# Antibody swaps against ribosomal protein uL29

The target was the large ribosomal subunit protein uL29 from Candidatus Doudnabacteria, or possibly one domain of it.

Target sequence: MATEFYQSVELRTKTPEQLQRILSERQEKYRHLRFKVSSREVKNHRELRYMRREIARIQTTLNQKRAGAQPAADATK

Starting antibody Fv: VH: EVQLVQSGAEVKKPGESLRISCKGSGYTSDDDYMTWVRQMPGKGLEWMGRIDPDDSETNYSPSFQGHVTISADKSISTAYLQWSSLKASDTAMYYCARGWLDRSYILDYWGQGTLVTVSS VL: DIQMTQSPSSLSASVGDRVTITCRASQSVDLRLNWYQQKPGKAPKLLIYAALALQSGVPSRFSGSGSGTDFTLTISSLQPEDFATYYCQQYYNPSSLTFGQGTKVEIK

The predicted pose of the binder on its target:
């Protein structure tokens, strides 16, 4: 099934606990895909790039919520 | 600037074959899926299917499976929509569309449309 | 397939009116819903993505709300250039996207 990446607006609706679960799942998928690409089982390098960007967005959103403050302004990257 | 430029209008007869094209520019060639959308005269938008130009993986709407062929040539940033035998009911405007980066199913770039007219 | 039903099918409104268009999904699509505007003879234009987010370059009078099965596009003060047909589109199932049937906004 094609991968559907979270946008920042979606992530902001999640609790820190939900974000941590999503982050862990995405990091595991990333490691698995990276292995397949390095072993040439899969050619699609675009997806690796998109997964890194998604993981970064999740980490940023999680850090903002954990700072004990309200979520920061909409930031993507 | 991202642009999608479609091939020109077509007037065809039932039973003829046709391939229309959608050429992208202004982005890296491997960025996103390409989607085809039909709009029959006076009607709404219908998703036909999409292709990943990187590996040619396709998905079709059930309504279009077996009736059209979607293909791509990544080397020239072009996607195609093809009929082996046109029907009068294929008369419609056909759009290509795509997302940007990891927004593959959020269609923020659209071609200008290709009008296909199929009449005896 | 996830059916998308828009309401109303058409409406008439005056410049300055607040316009509300709804979209209902036959099953939950989470926040995975887009809104498009289409003017006659033109390609559709993305307005709102992920139910809530305003696309770059779209006037702030447009807003989206909802999640799950019920979604709303709102135009806070209708402008002459807003007379068009509006479509919702779900992408919860990336293998089978679907559009709503459209809502035509006409001048009163």
């Amino acid at each position: 099934m094609a991968t559907e990446f979270y946008q920042s607006v979606e992530l902001r609706t999640k609790t820190p606990e939900q974000l941590q679960r999503i982050l862990s799942e995405r990091q595991e998928k990333y490691r698995h895909l990276r292995f397949k690409v390095s072993s040439r089982e899969v050619k699609n390098h675009r997806e690796l790039r998109y997964m890194r960007r998604e993981i970064a967005r999740i980490q940023t959103t999680l850090n903002q919520k954990r700072a004990g403050a309200q979520p920061a302004a909409d930031a993507t990257k | 600037e991202v642009q999608l430029v479609q091939s020109g209008a077509e007037v065809k007869k039932p039973g003829e074959s046709l391939r229309i094209s959608c050429k992208g520019s202004g982005y890296t060639s491997d960025d996103d899926y390409m989607t085809w959308v039909r709009q029959m005269p006076g009607k709404g938008l219908e998703w036909m299917g999409r292709i990943d130009p990187d590996d040619s993986e396709t998905n079709y709407s059930p309504s279009f499976q077996g009736h059209v062929t979607i293909s791509a040539d990544k080397s020239i940033s072009t996607a195609y929509l093809q009929w082996s035998s046109l029907k009068a009911s294929d008369t419609a405007m056909y759009y290509c569309a795509r997302g940007w980066l990891d927004r593959s199913y959020i269609l923020d770039y659209w071609g200008q449309g290709t009008l296909v007219t199929v009449s005896s | 397939d996830i059916q998308m039903t828009q309401s109303p099918s058409s409406l008439s409104a005056s410049v300055g009116d607040r316009v509300t268009i709804t979209c209902r999904a036959s099953q939950s699509v989470d926040l995975r819903l887009n809104w498009y505007q289409q003017k006659p003879g033109k390609a559709p234009k993305l307005l709102i993505y992920a139910a809530l987010a305003l696309q770059s370059g779209v006037p702030s009078r447009f807003s989206g709300s909802g999640s799950g099965t019920d979604f709303t596009l709102t135009i806070s003060s209708l402008q002459p250039e807003d007379f068009a047909t509006y479509y919702c589109q779900q992408y919860y199932n990336p293998s089978s996207l679907t559009f709503g049937q459209g809502t035509k906004v006409e001048i009163k």

The site combined an N-terminal loop (M1 to Q7), an adjoining helical patch (V9, E10, T13) and an arginine-rich helical face (R46, R49, Y50, R53, R57). Antibody residues carry H: or L: for the heavy or light chain and are numbered sequentially along each chain; target residues have no prefix. All structures and effects on binding were computed, not measured. The starting design was the first running best.

## D to E at position H:102, D to Y at L:30, A to L at L:53

This mutant ranked far lower than the start. H:D102 in CDR-H3 had formed a salt bridge with R57 and packed against F5 and Y50, while L:A53 lay against V9 and L:D30 grazed K14. No reliable pose emerged, leaving the cause unresolved.

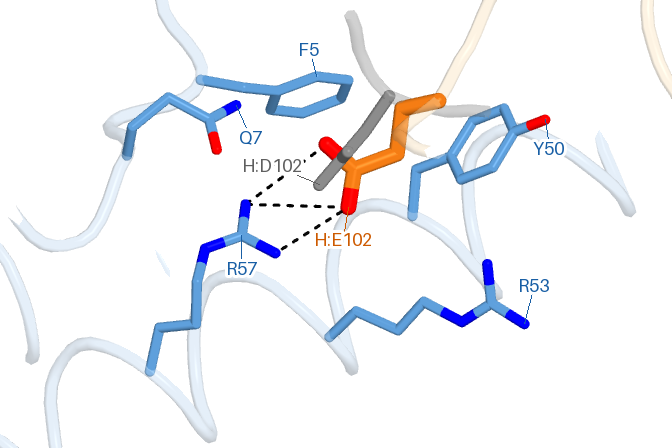
The D to E swap at H:102 near F5, Y50, R53 and R57, with the old side chain gray, the new one orange and target residues blue. Throughout, dashed lines are the polar contacts of just the one model drawn; a bond that most other predictions lack is treated as absent in the text.

## D to R at position H:102, D to E at L:30

Predicted affinity fell. The mutant could not be placed with confidence, but replacing the acidic partner of R57 with a positive side chain plausibly introduced repulsion.

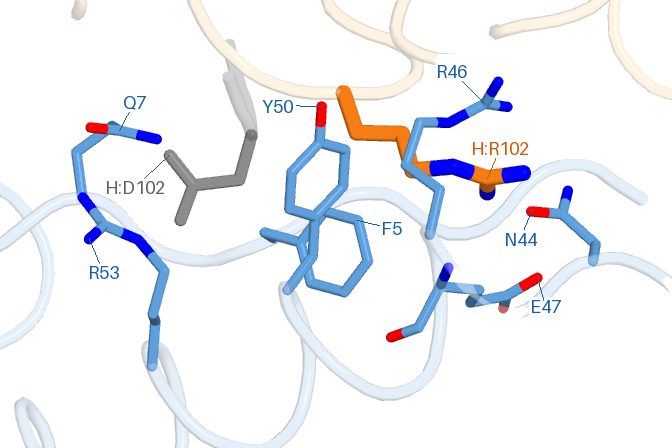
The D to R swap at H:102 near R46, Y50 and R53, with the mutant laid onto the earlier pose.

## D to R at position H:102, L to M at L:31

The modelled interaction got weaker. H:R102 retained Y50 but lost F5 and the R57 salt bridge, whereas L:M31 covered E10 and T13 as leucine had. The pose shifted, gaining hydrogen bonds to E4 but breaking the links from H:D31 and H:D52 to R46.

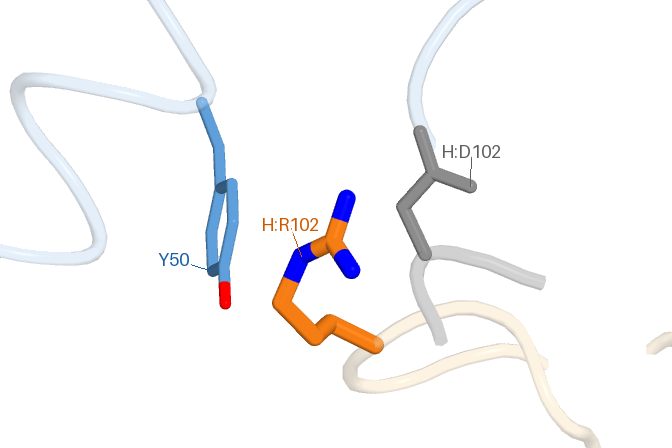
The D to R swap at H:102 beside Y50, with the old binder laid onto the new pose.

## D to Y at position H:30, L to I at L:31

These swaps were predicted to impair binding. Tyrosine in CDR-H1 gave up the aspartate's salt bridge with R49 and found no stable partner. In CDR-L1, isoleucine kept E10 but lost T13. Either loss could have contributed.

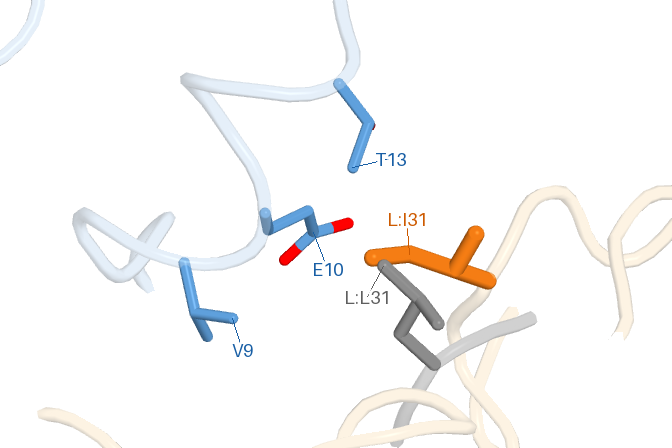
The L to I swap at L:31 near V9, E10 and T13.

## D to S at position H:31, R to K at H:50, L to F at H:101

Predicted affinity was essentially unchanged, and the start remained the running best. H:S31 kept the backbone hydrogen bond to R46 and added another, while H:F101 traded a backbone hydrogen bond to Y50 for packing against it. H:K50 lost only a marginal contact with A2.

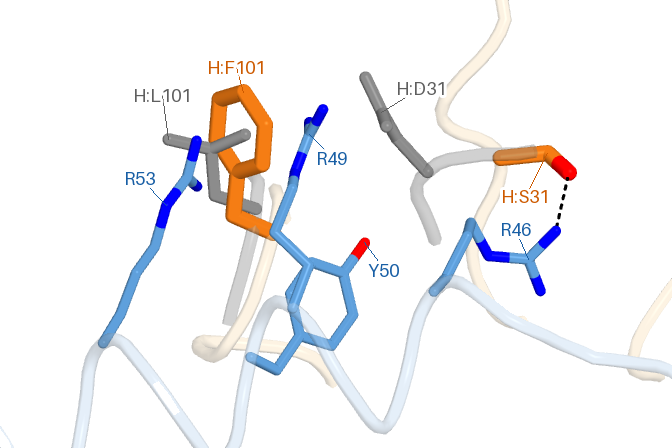
The L to F swap at H:101 and D to S swap at H:31 near R46, R49, Y50 and R53.

## L to Y at position H:101, D to E at H:102, Y to S at H:105

Predicted affinity rose, and all three CDR-H3 swaps entered the running best. H:Y101 packed against F5, R46 and Y50, where leucine had offered a backbone hydrogen bond to Y50. The longer H:E102 formed salt bridges with both R53 and R57. H:S105 hydrogen-bonded to E4, which tyrosine had only brushed.

No swap was tested alone. Glutamate at H:102 had also appeared in the first mutant, so its effect may depend on the accompanying changes.

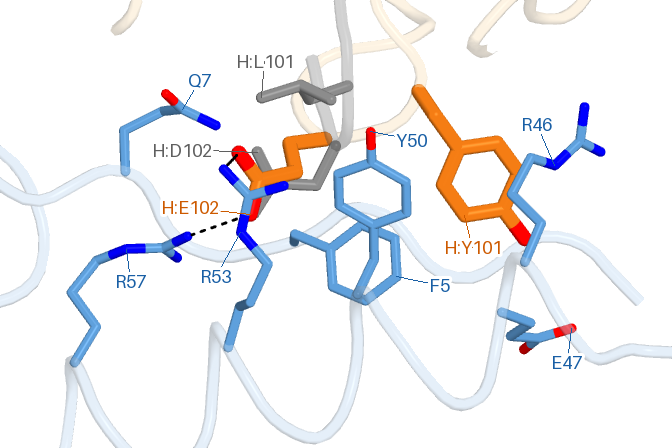
The D to E swap at H:102 and L to Y swap at H:101 near F5, R46, Y50, R53 and R57.

## Y to S at position H:101, R to L at H:103

This pair ranked lower than the new running best. Serine barely reached Y50, whereas tyrosine had contacted three target residues, and two polar links elsewhere, to R49 and E4, disappeared. H:L103 packed against Q7 as arginine had, making the missing ring the more visible explanation.

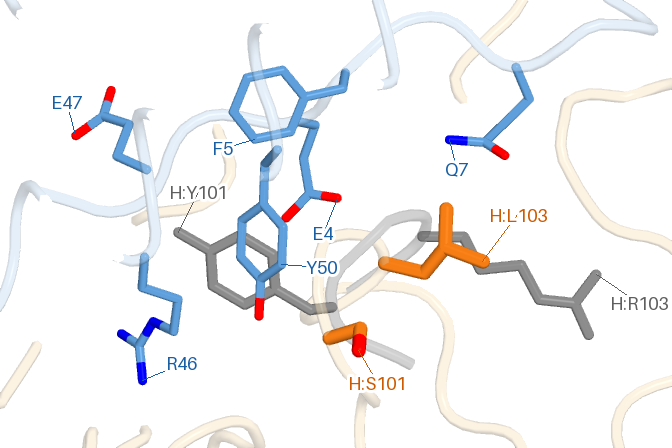
The Y to S swap at H:101 and R to L swap at H:103 near F5, Q7, R46 and Y50.

## R to L at position H:103, S to T at H:105

Predicted affinity decreased sharply. Leucine again preserved the Q7 contact, but threonine packed against E4 without serine's hydrogen bond, and L:D30 lost a salt bridge with K14. These modest changes did not fully explain so large a drop.

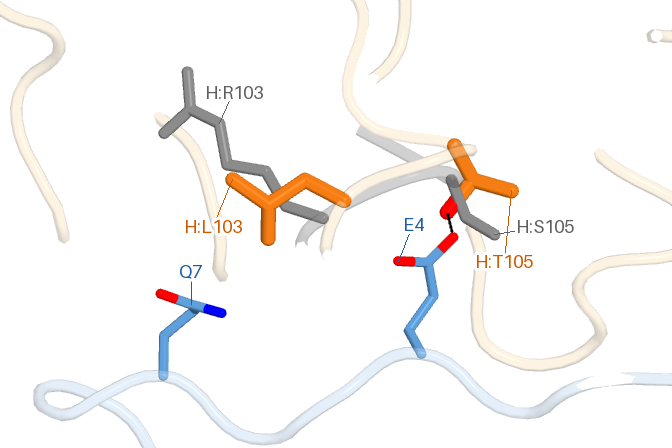
The R to L swap at H:103 and S to T swap at H:105 near E4 and Q7.

## D to E at position H:31, R to Y at L:32

The mutant ranked far lower. Previously, H:D31 had hydrogen-bonded to R46 through its backbone, and L:R32 in CDR-L1 had linked the E4 backbone to a salt bridge with E10. Tyrosine cannot supply that charge, although without a dependable pose the explanation remained tentative.

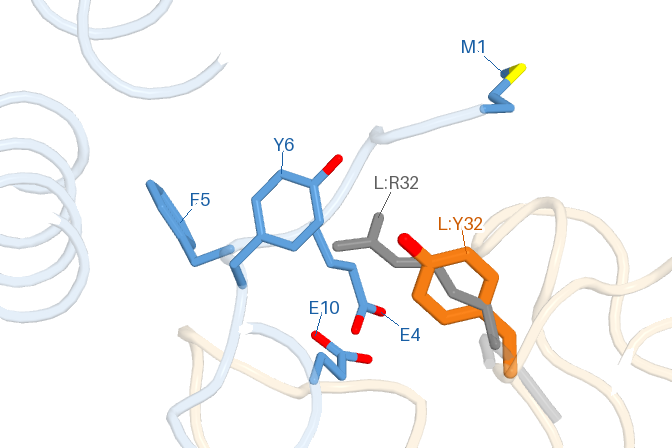
The R to Y swap at L:32 near E4, Y6 and E10.

## Y to H at positions H:33 and H:101, Y to P at L:49

The modelled interaction weakened. H:H101 abandoned the packing against F5, R46 and Y50 and merely grazed Q7, suggesting that histidine was a poor substitute there. Neither H:33 nor the framework position L:49 made a firm contact before or after, though proline could have disturbed the framework.

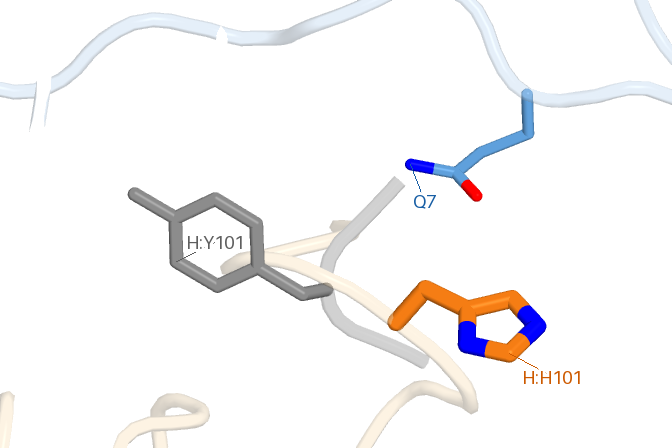
The Y to H swap at H:101 near Q7, with the old binder laid onto the new pose.

## R to Y at position L:32, P to K at L:94

These swaps were predicted to impair binding severely. L:Y32 still packed against E10 but lost the salt bridge and the hydrogen bond to the E4 backbone. In CDR-L3, L:K94 extended proline's E4 contact to A2 and T3. Both mutants carrying L:Y32 fell far behind, implicating the loss of arginine without isolating it.

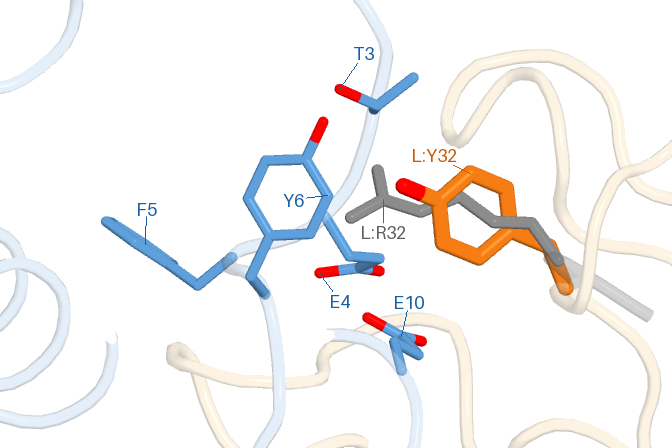
The R to Y swap at L:32 near T3, E4, Y6 and E10.

## S to P at position H:104, A to G at L:53

Predicted affinity increased, and both swaps were carried into the running best. Proline exchanged a backbone hydrogen bond to E4 for packing along A2, T3 and E4, while H:E102 gained a backbone-to-backbone hydrogen bond with F5. The rigid ring may have shaped CDR-H3 to fit the target's N-terminal loop.

Glycine in CDR-L2 loosened the V9 contact. Elsewhere, H:D31 gained packing against R46 and Y50, and H:D30 lost its R49 salt bridge, which thus appeared dispensable.

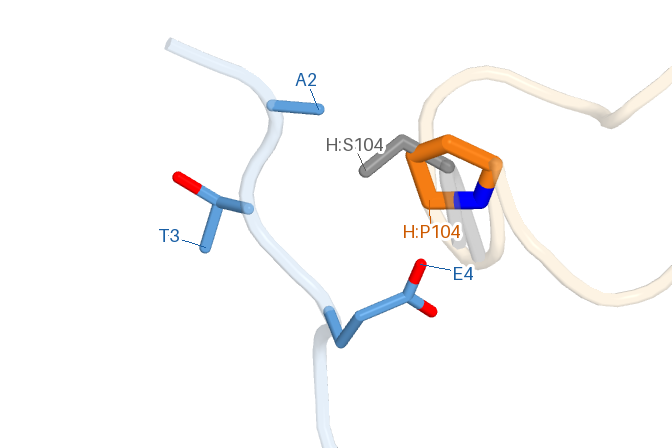
The S to P swap at H:104 beside A2, T3 and E4.

## G to S at position H:99, L to F at H:107

The mutant ranked about level and was not kept. Neither CDR-H3 position held a steady target contact before or after. Backbone hydrogen bonds from H:E102 to F5 and H:S105 to E4 were lost without evident cost.

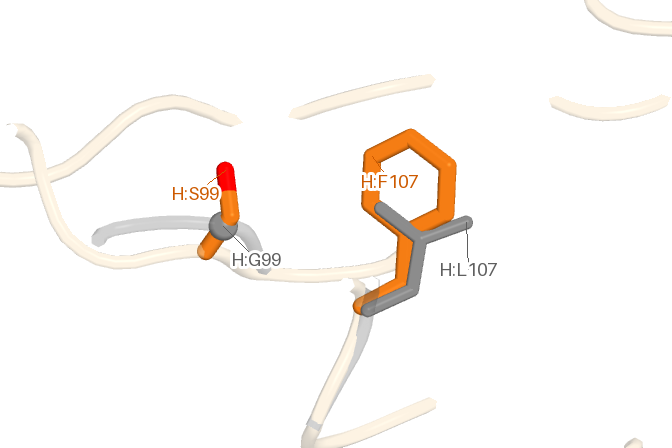
The G to S swap at H:99 and L to F swap at H:107, with no target residue close enough to draw.

## Y to F at position H:33, L to F at H:107, L to I at L:97

Predicted affinity held steady, leaving the running best in place. H:F33 packed against A2 just as tyrosine did in the running best, suggesting that the hydroxyl was unnecessary. The other two positions stayed out of contact.

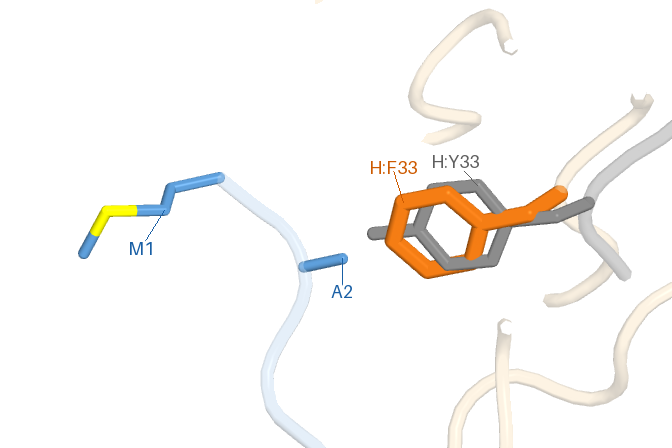
The Y to F swap at H:33 near M1 and A2.

## D to S at position H:54, E to K at H:102, L to I at L:31

Predicted affinity fell steeply. H:K102 retained F5 and Y50, but its positive charge lay near R57 and the salt bridges with R53 and R57 were gone. H:S54 in CDR-H2 gave up a salt bridge with R46, and L:I31 again lost T13. Removing two acids from a basic surface probably accounted for much of the drop.

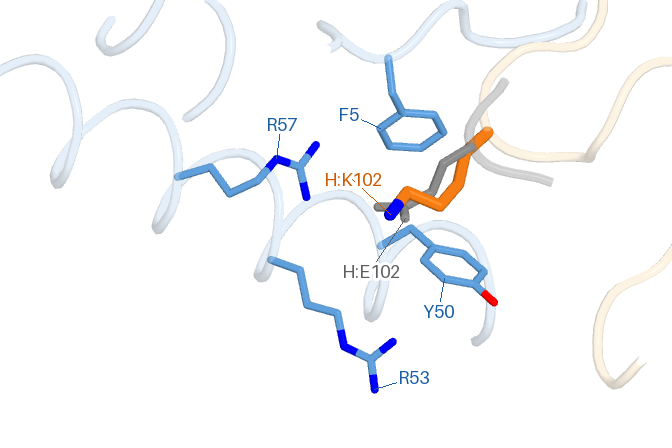
The E to K swap at H:102 near F5, Y50, R53 and R57.

## E to D at position H:102, G to A at L:53, N to D at L:93

The modelled interaction was about as strong as before, and the swaps were not retained. Aspartate kept F5, Y50 and the R57 salt bridge but no longer reached R53. L:A53 restored packing against V9, and L:93 remained out of contact. Here, negative charge at H:102 seemed to matter more than length.

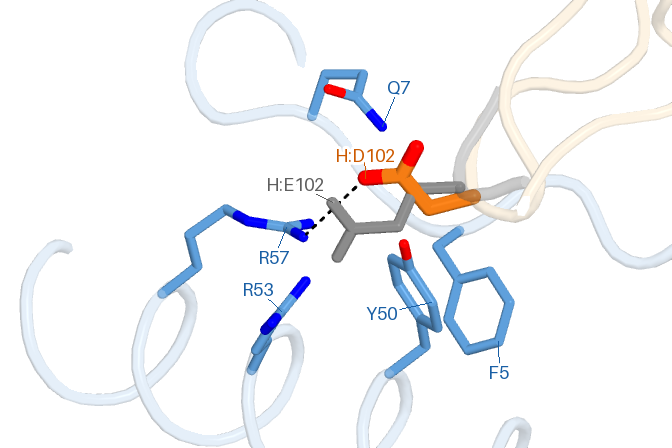
The E to D swap at H:102 near F5, Q7, Y50, R53 and R57.

## The final design

The overall best carried H:Y101, H:E102, H:P104, H:S105 and L:G53. It ranked far higher than the start, with a confidently predicted interface.

Final sequence: VH: EVQLVQSGAEVKKPGESLRISCKGSGYTSDDDYMTWVRQMPGKGLEWMGRIDPDDSETNYSPSFQGHVTISADKSISTAYLQWSSLKASDTAMYYCARGWYERPSILDYWGQGTLVTVSS VL: DIQMTQSPSSLSASVGDRVTITCRASQSVDLRLNWYQQKPGKAPKLLIYAALGLQSGVPSRFSGSGSGTDFTLTISSLQPEDFATYYCQQYYNPSSLTFGQGTKVEIK

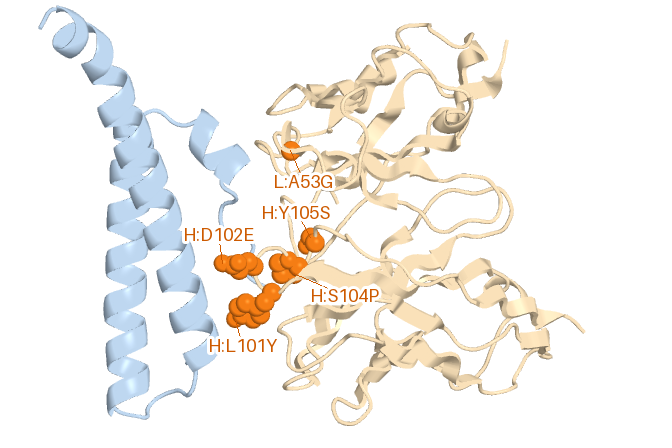
The final complex, with the target pale blue, the binder pale orange and side chains that differ from the start as orange spheres.

## What the target wants from a binder

The predictions favored acids against the arginine-rich face: glutamate or aspartate at H:102 for R57, and aspartates at H:31, H:52 and H:54 around R46. They also favored tyrosine at H:101 against F5, R46 and Y50. Along the N-terminal loop, the preferred combination was proline at H:104 for packing and serine at H:105 for hydrogen bonding to E4. On the light chain, arginine at L:32 joined E4 and E10, and leucine at L:31 covered E10 and T13.

The swaps to avoid, all inferred from mutants with several changes, were a positive residue at H:102, tyrosine at L:32, serine or histidine at H:101, leucine at H:103 and isoleucine at L:31. Swaps at the non-contacting positions H:99, H:107, L:93 and L:97 brought no predicted gain.